# Nanobody design against a sialate O-acetylesterase domain

The target is a sialate O-acetylesterase domain-containing protein from Pentapetalae.

Target sequence: MLSTNIISSSLYLIFLLSSHLGHTICQSRSSDKTIILLAGQSNMAGRGGVINDQWDGIVPDDCSPTSSILRLNAKHQWVVATEPLHRDIDTNHTCGVGPAMSLAHAVVRKSFGIAEVGLVPCAVGGTNISHWSRGGHLYNQLVRRAKDSLRDGGTIQALVWYQGESDTLLKQDADSYKRRLLKFYLDFRTDLQSPMLPIIQVCK

Starting nanobody, numbered sequentially along the chain: QVQLVESGGGLVQPGGRLRLSCAASGFTFDGYTMQWYRQSPGTERELVAAISGRRGLTDYGDSVKGRFTISRDNAKTTVYLEMNSLKPEDTATYYCSAGDGREHYWGRGTQVTVSS

The predicted pose of the binder on its target:
């Protein structure tokens, strides 16, 4: 007879492995939202299908709404995410399809254990990097929306940044862009108390 | 085969109300987010309302918030749009839609006309 302690230790290890495996793998399968902040300008806000300031209303299949993808609306309430995602954020421009719904679908499909993605639209068209300086209106909105996105639980897993097209129109703006962008990232991580926050910078 | 069949459209006076229905078949209704869109001639298609299948979370277009209510009956595989305080600018073809991030289905639409 192997001792009762060996059998008990095996059951305890199975419980710990199941709990740890559940913690590791199921951290992505938690009922808590995987929150993704969306910032930048027109390309992030979405102009897909917009012609002469009118959206054609065509939503590609991989951008269609689903129960597992939510949007923080302008009133800071979680709603089902529907294109155009920035329609109540980038209000001075007609919004269309953007990159974030396709990204969110990919995250849900390809990430074991992610049950729910929460998108936080913050992009505003026609802005350059200087408009995003700490203390400015766009920066303050981004910080406020990020903090309010946590009200019902969840974890901010990334900021997706899609901006720069306005800052390449003049040579002077392009030369200073990288410096201002790195300061923006540092300030934002500091103000969210998230020094290791992943920031995904979309080029092109 | 997927079908989305809208009904309940018609002519109504300003300030009136209508209830649209969309009967769905050919897919697992509970797993789909159901939506209403509308389009007038010469204008863009516009989100009116959406409702998720699992949690019943909703979203509304700004122009209809507070006046329209989306709901669903999963047992009848039907989504509804209650339209109150109707205005001439609500005149449009209303389309039912269902999406799960892979497939996005559309109905043929029902006409709503708000005029005196």

All structures and changes in binding described here are a computer model's predictions, and none has been measured.

## 1. D59→N

What does D59→N do in the binder's CDR2, where the aspartate has no contacts to assign because the starting design lacks a reliable pose? The candidate ranks lower, and the start remains the working design. The model cannot place this version either, so contacts offer no explanation.

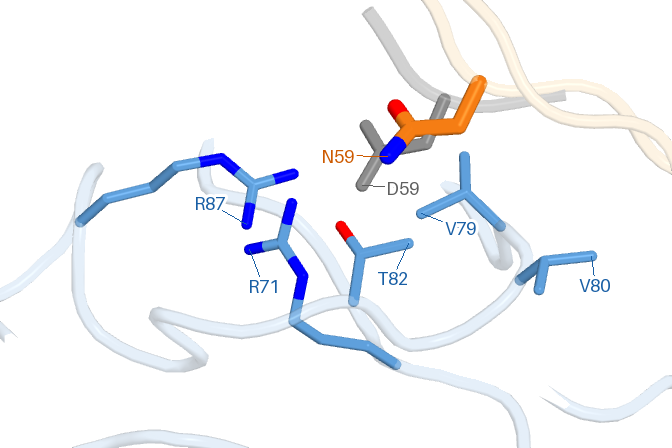
D59→N near target R71, V79, V80, T82 and R87, with the old side chain gray, the new one orange and target residues blue. In every panel, a dashed line is a polar contact in that particular model; the text counts only contacts that most of the models share.

## 2. T33→V

The binder's T33, in CDR1, also has no dependable contacts yet, so how does T33→V fare? Predicted affinity rises, and the edit is kept. A credible pose emerges, with the valine against target P65, T66 and V80. Valine has threonine's shape with a methyl in place of the hydroxyl, which probably suits this largely nonpolar patch.

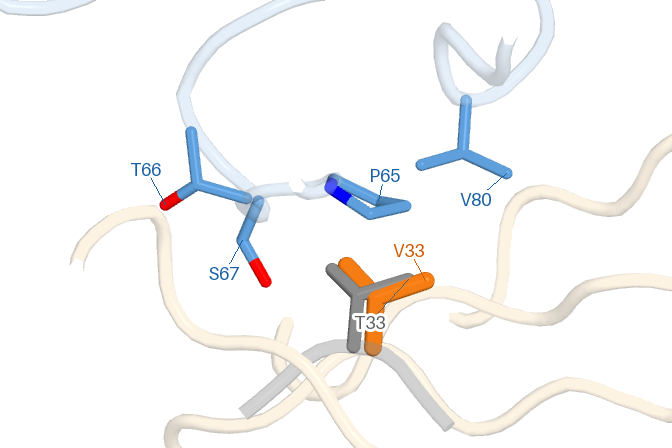
T33→V with target P65, T66, S67 and V80.

## 3. S52→V

What follows from S52→V, at a CDR2 serine that rests against target V80? The candidate ranks far lower and is dropped. The model no longer settles on a pose, perhaps because a branched side chain is too wide for the space beside the target.

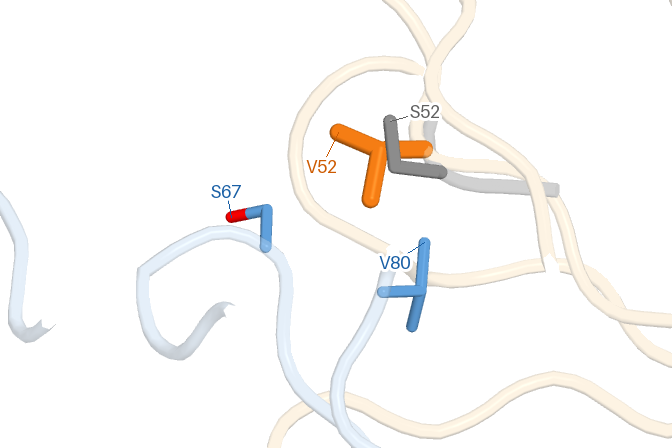
S52→V with target S67 and V80.

## 4. G99→S + H104→L

In the binder's CDR3, G99 grazes target P65, while H104 lies against target V59 and S64. What comes of G99→S + H104→L? This candidate ranks higher and becomes the working design.

The new serine sits against target P65 and hydrogen-bonds to its backbone, while the leucine keeps the contact with target S64. The binder's framework residue E44 also reaches target D56. The added hydrogen bond is a plausible reason for the gain, although neither edit is tested alone.

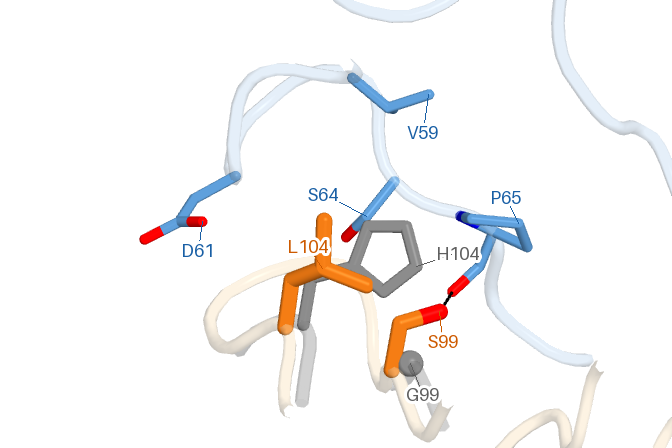
G99→S + H104→L with target V59, D61, S64 and P65.

## 5. E103→G

How does the design respond to E103→G, at a CDR3 glutamate that only brushes target S64? Predicted affinity rises sharply, and the glycine is carried forward.

Its backbone hydrogen-bonds to the backbone of target D61 and to target S64, and the backbone of binder R102 bonds to that serine too. Binder R102 is no longer close to the like-charged target R109, though binder G101 gives up a backbone bond to that arginine. Removing the side chain seems to let CDR3 lie closer to the target loop, and it also takes a negative charge away from the vicinity of target D61.

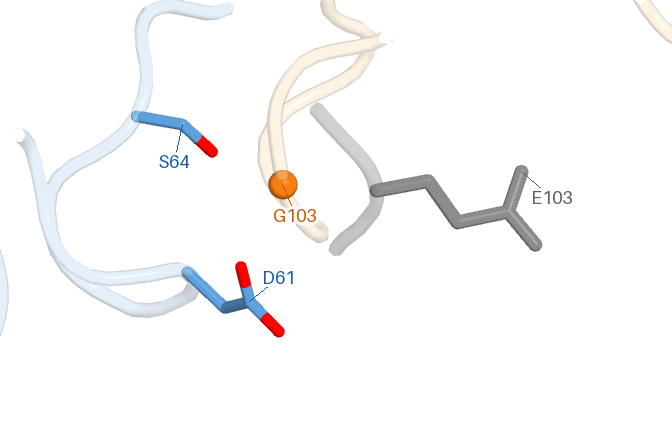
E103→G with target D61 and S64.

## 6. S52→G + L104→E

Binder S52 now touches target S67 and V80, and binder L104 touches target V59 and S64. Where does S52→G + L104→E leave the design? It ranks lower, so both edits are set aside.

The glycine hardly reaches the serine's partners, and the glutamate only skims target V59, S64 and P65. Looser packing at either site could be responsible, and it apparently outweighs any relief from binder K65 parting from the like-charged target K75.

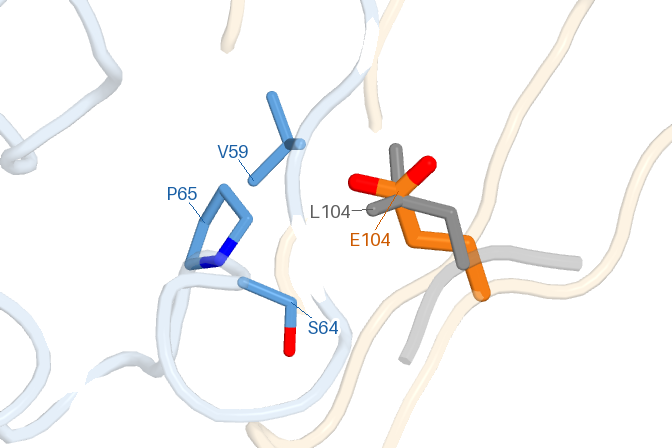
L104→E with target V59, S64 and P65.

## 7. A50→L + G101→D

The binder's A50, in CDR2, lightly touches target V80 and T82, while its G101, in CDR3, makes backbone hydrogen bonds to target S64 and P65. What is the effect of A50→L + G101→D? Predicted affinity falls steeply, and the working design stands.

The leucine meets target V80, but the aspartate has only glancing contacts with target D61, S64, T66, H105 and R109. Binder D100 gains a backbone bond to target S64, and binder L104 reaches target P65. However, binder S52 loses target S67 and V80, and binder L57 loses target L70. Bulk at position 50 may displace CDR2, or the aspartate may be a poor exchange for the glycine's bonds.

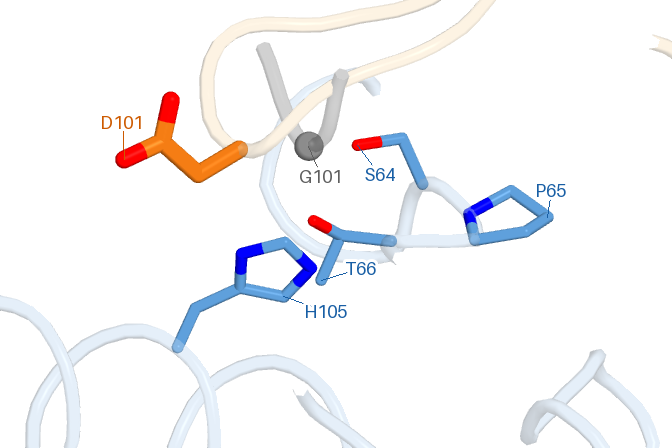
G101→D with target S64, P65, T66 and H105.

## 8. A50→T + R55→Q

What about A50→T + R55→Q in the binder's CDR2? The alanine just reaches target V80 and T82, and the arginine forms a salt bridge with target E116 while lying near the positive target K33. The pair ranks much lower and is discarded.

The threonine contacts target V80, and the glutamine trades the salt bridge for a hydrogen bond to target E116. Losing that charge pairing may matter. Binder S52 also comes away from target S67 and V80 again, hinting that a larger residue at position 50 disturbs its neighbor.

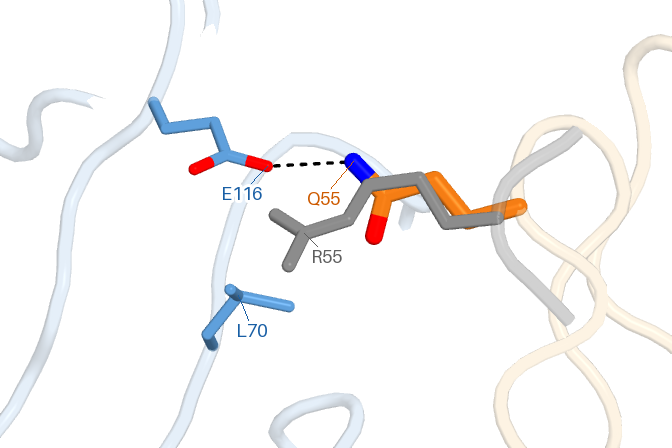
R55→Q with target L70 and E116.

## 9. G31→R

Does G31→R matter, at a CDR1 glycine in faint contact with target S67? Predicted affinity is essentially unchanged, and the working design keeps its glycine. The arginine makes the same marginal contact, suggesting that the long side chain finds nothing to engage.

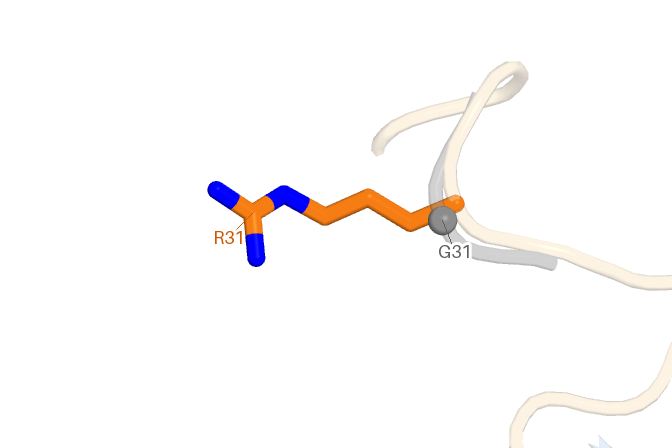
G31→R, with no target residue close enough to be drawn.

## 10. Y32→F + R102→Q

Binder Y32 grazes target S67, and binder R102 hydrogen-bonds through its backbone to target S64. How does Y32→F + R102→Q compare? The ranking holds about level, and neither edit is adopted. Both contacts persist. The tyrosine hydroxyl appears to add little, and a backbone bond need not depend on the arginine's side chain.

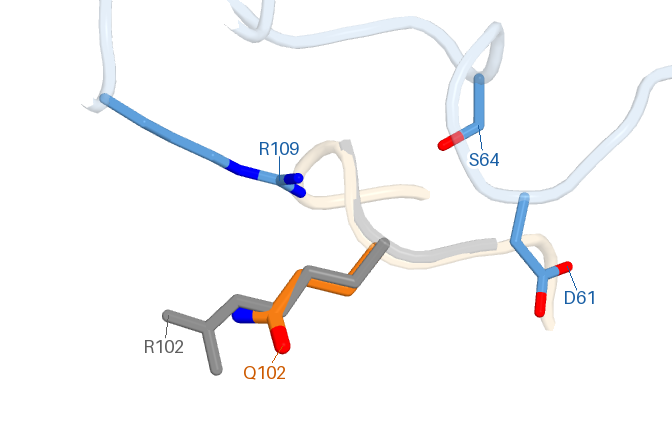
R102→Q with target D61, S64 and R109.

## 11. S99→H

What happens with S99→H, where the binder's serine hydrogen-bonds to target S64 and to the backbone of target P65, and rests on that proline? Predicted affinity falls a long way, so the serine stays. No trustworthy pose remains. A histidine ring probably cannot fit where a small hydroxyl tucks against the target loop.

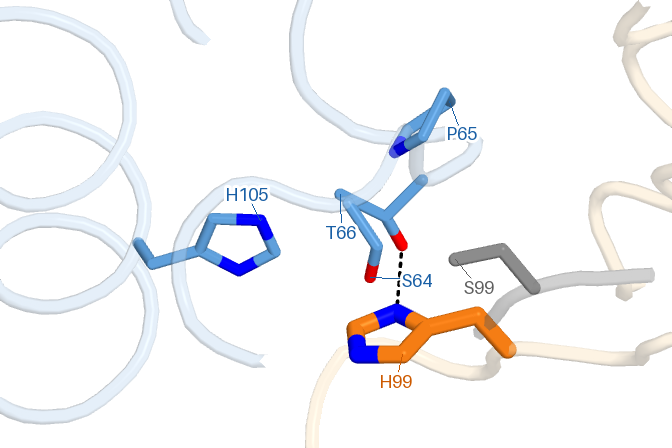
S99→H with target S64, P65, T66 and H105.

## 12. A50→W + G101→F

Binder A50 lies at the edge of target V80 and T82, and the backbone of binder G101 bonds to target S64 and P65. What results from A50→W + G101→F? The candidate ranks far below the working design and goes no further. The model cannot dock it with confidence. Either ring might crowd the interface, and the paired edits leave open which does.

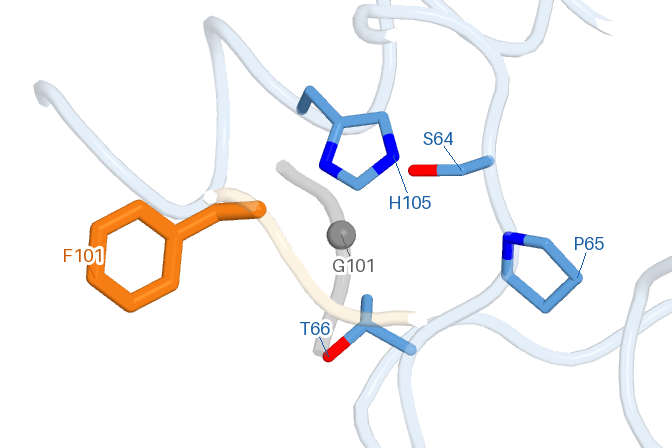
G101→F laid onto the earlier design's pose, with target S64, P65, T66 and H105.

## 13. G103→S

Given that binder G103 makes backbone hydrogen bonds to target D61 and S64, what does G103→S do? Predicted affinity falls, and the glycine is retained.

The serine is left with a faint touch on target S64. Binder G101 and R102 lose their bonds to that residue, and the arginine returns to the vicinity of target R109. Even a small side chain seems to disturb the loop shape that glycine allows.

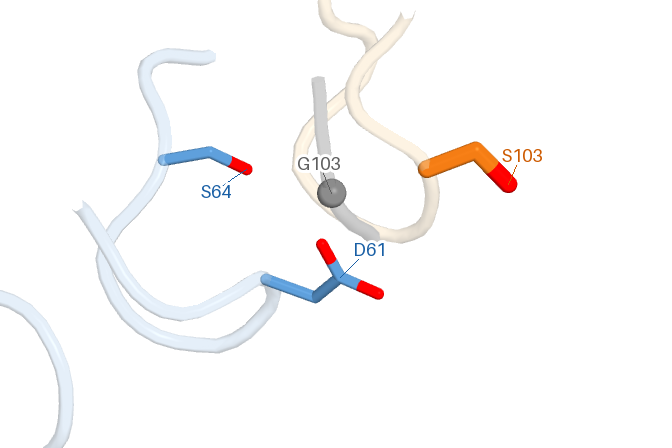
G103→S with target D61 and S64.

## 14. V33→G

How does V33→G turn out, with the binder's valine nestled against target P65, T66 and V80? It ranks far lower and is not kept. The pose becomes uncertain, as it was with threonine here, which suggests that a nonpolar side chain on this patch anchors the complex.

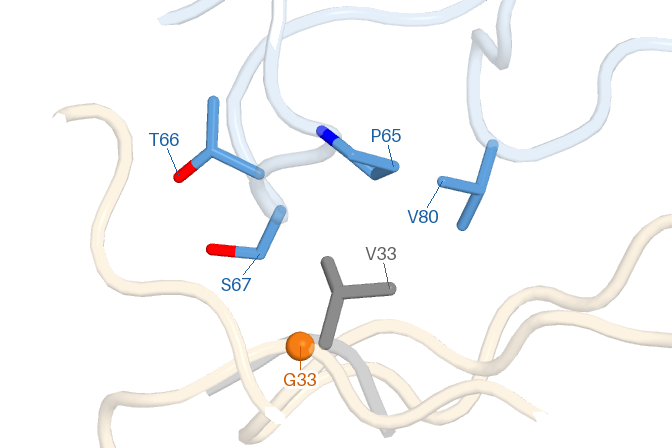
V33→G with target P65, T66, S67 and V80.

## 15. G103→N

What does G103→N bring to the binder position whose backbone bonds to target D61 and S64? The fall in predicted affinity is large, and the working design is unchanged.

The asparagine scarcely contacts target S64, and binder G101 and R102 again lose their bonds to it. Both turn to target R109, the glycine making a backbone bond and the arginine pressing against a like charge. Glutamate, serine and asparagine all give a similar arrangement, so the absence of a side chain is probably what counts.

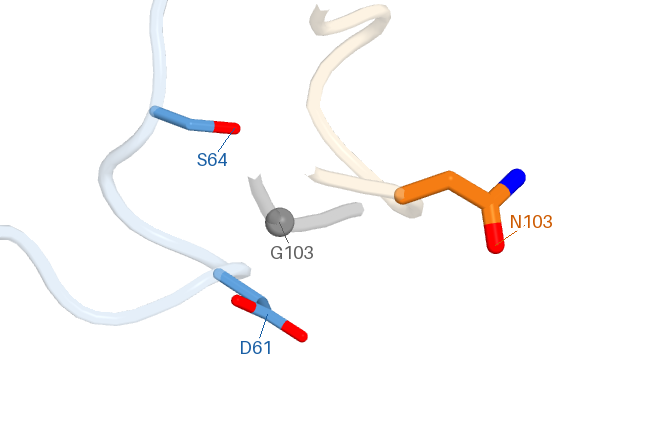
G103→N with target D61 and S64.

## 16. R55→W + D100→Y

Binder R55 pairs with target E116 near target K33, and the backbone of binder D100 hydrogen-bonds to target T66. How does R55→W + D100→Y perform? The candidate ranks much lower, and both edits are abandoned. It has no reliable pose to inspect. Tryptophan cannot form the salt bridge, and either ring might be too bulky, but the cause cannot be isolated.

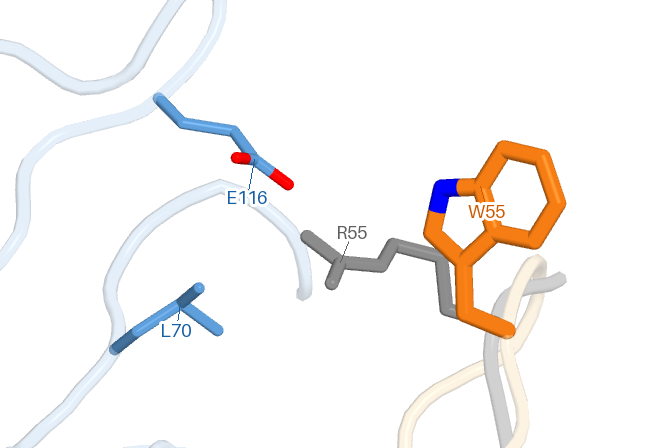
R55→W with target L70 and E116.

## 17. L57→Y + G101→L

In CDR2, binder L57 contacts target L70, and in CDR3, binder G101 bonds through its backbone to target S64 and P65. What comes of L57→Y + G101→L? Predicted affinity rises, making this the working design.

The tyrosine spreads across target L70, W78 and V80. The new leucine lies against target T66 and the helix residues H105, V108 and R109, with a backbone bond to that arginine. Binder V33 adds contact with target S67. Binder S99, G101, R102 and G103 give up their bonds to target S64, while binder D100 gains a backbone bond to it. Broader nonpolar packing likely outweighs those losses, though the credit cannot be divided between the edits.

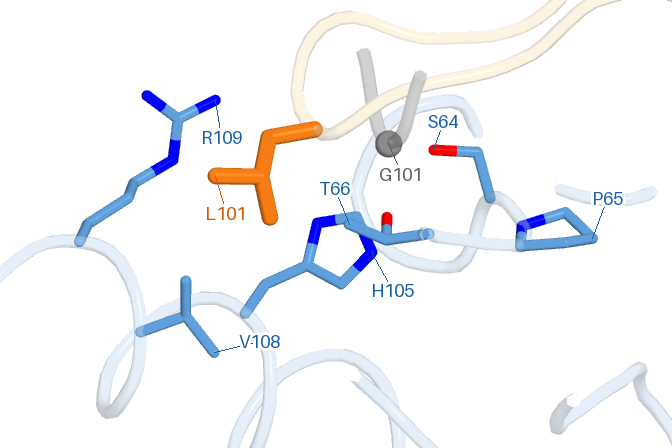
G101→L with target S64, P65, T66, H105, V108 and R109.

## 18. L101→Y + R102→F

Binder L101 sits against target T66, H105, V108 and R109, while binder R102 only brushes target D61 and R109. What does L101→Y + R102→F do? It ranks far lower, and neither edit is taken up. The model finds no convincing pose, as with the earlier candidate carrying phenylalanine at position 101. That site may accommodate leucine but not a rigid ring, although both rings came with another edit.

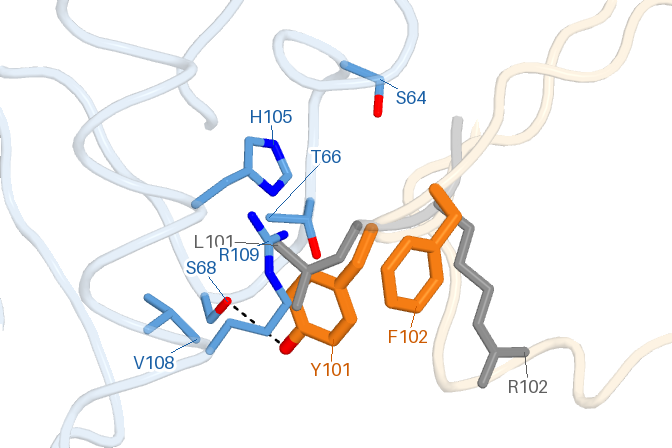
L101→Y + R102→F with target S64, T66, S68, H105, V108 and R109.

## The final design

The best design overall is candidate 17, which carries T33→V + L57→Y + G99→S + G101→L + E103→G + H104→L. It ranks far higher than the start and has a confidently predicted interface.

Final sequence: QVQLVESGGGLVQPGGRLRLSCAASGFTFDGYVMQWYRQSPGTERELVAAISGRRGYTDYGDSVKGRFTISRDNAKTTVYLEMNSLKPEDTATYYCSASDLRGLYWGRGTQVTVSS

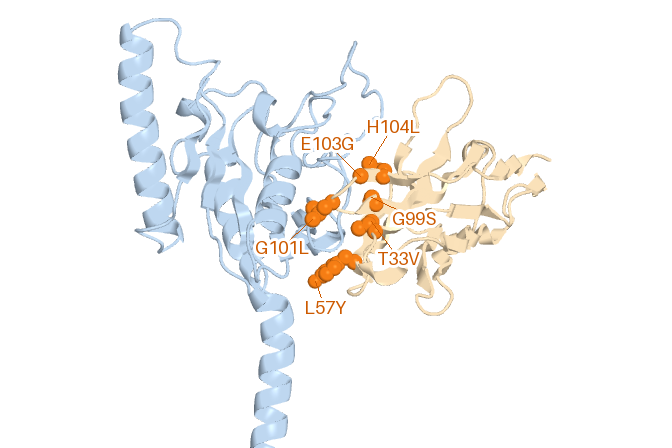
The whole final complex, with the target pale blue, the binder pale orange and the side chains that differ from the start as orange spheres.

## What this target wants from a binder

The predictions favor a close fit along the target loop from D61 to S67. Binder position 33 needs a compact nonpolar side chain, valine, against target P65 and V80. Serine suits binder position 99, where it bonds to the target backbone, and glycine beats every alternative tried at 103. Binder L104 covers target V59 and S64.

Nearby nonpolar surfaces appear to reward packing, with binder Y57 on target L70, W78 and V80, and binder L101 on the helix bearing H105, V108 and R109. CDR2 also supplies charge pairs, joining binder R55 to target E116 and binder D59 to target R71 and R87, and both are best preserved. Binder positions 50 and 52 seem best left as alanine and serine, while 31, 32 and 102 tolerate some change without a predicted gain.

The predictions argue against removing the binder's side chain at 33, adding one at 103, or putting valine at 52 or histidine at 99. On the weaker evidence of paired edits, they also discourage bulk at 50, aromatic rings at 101, and acidic residues at 101 or 104.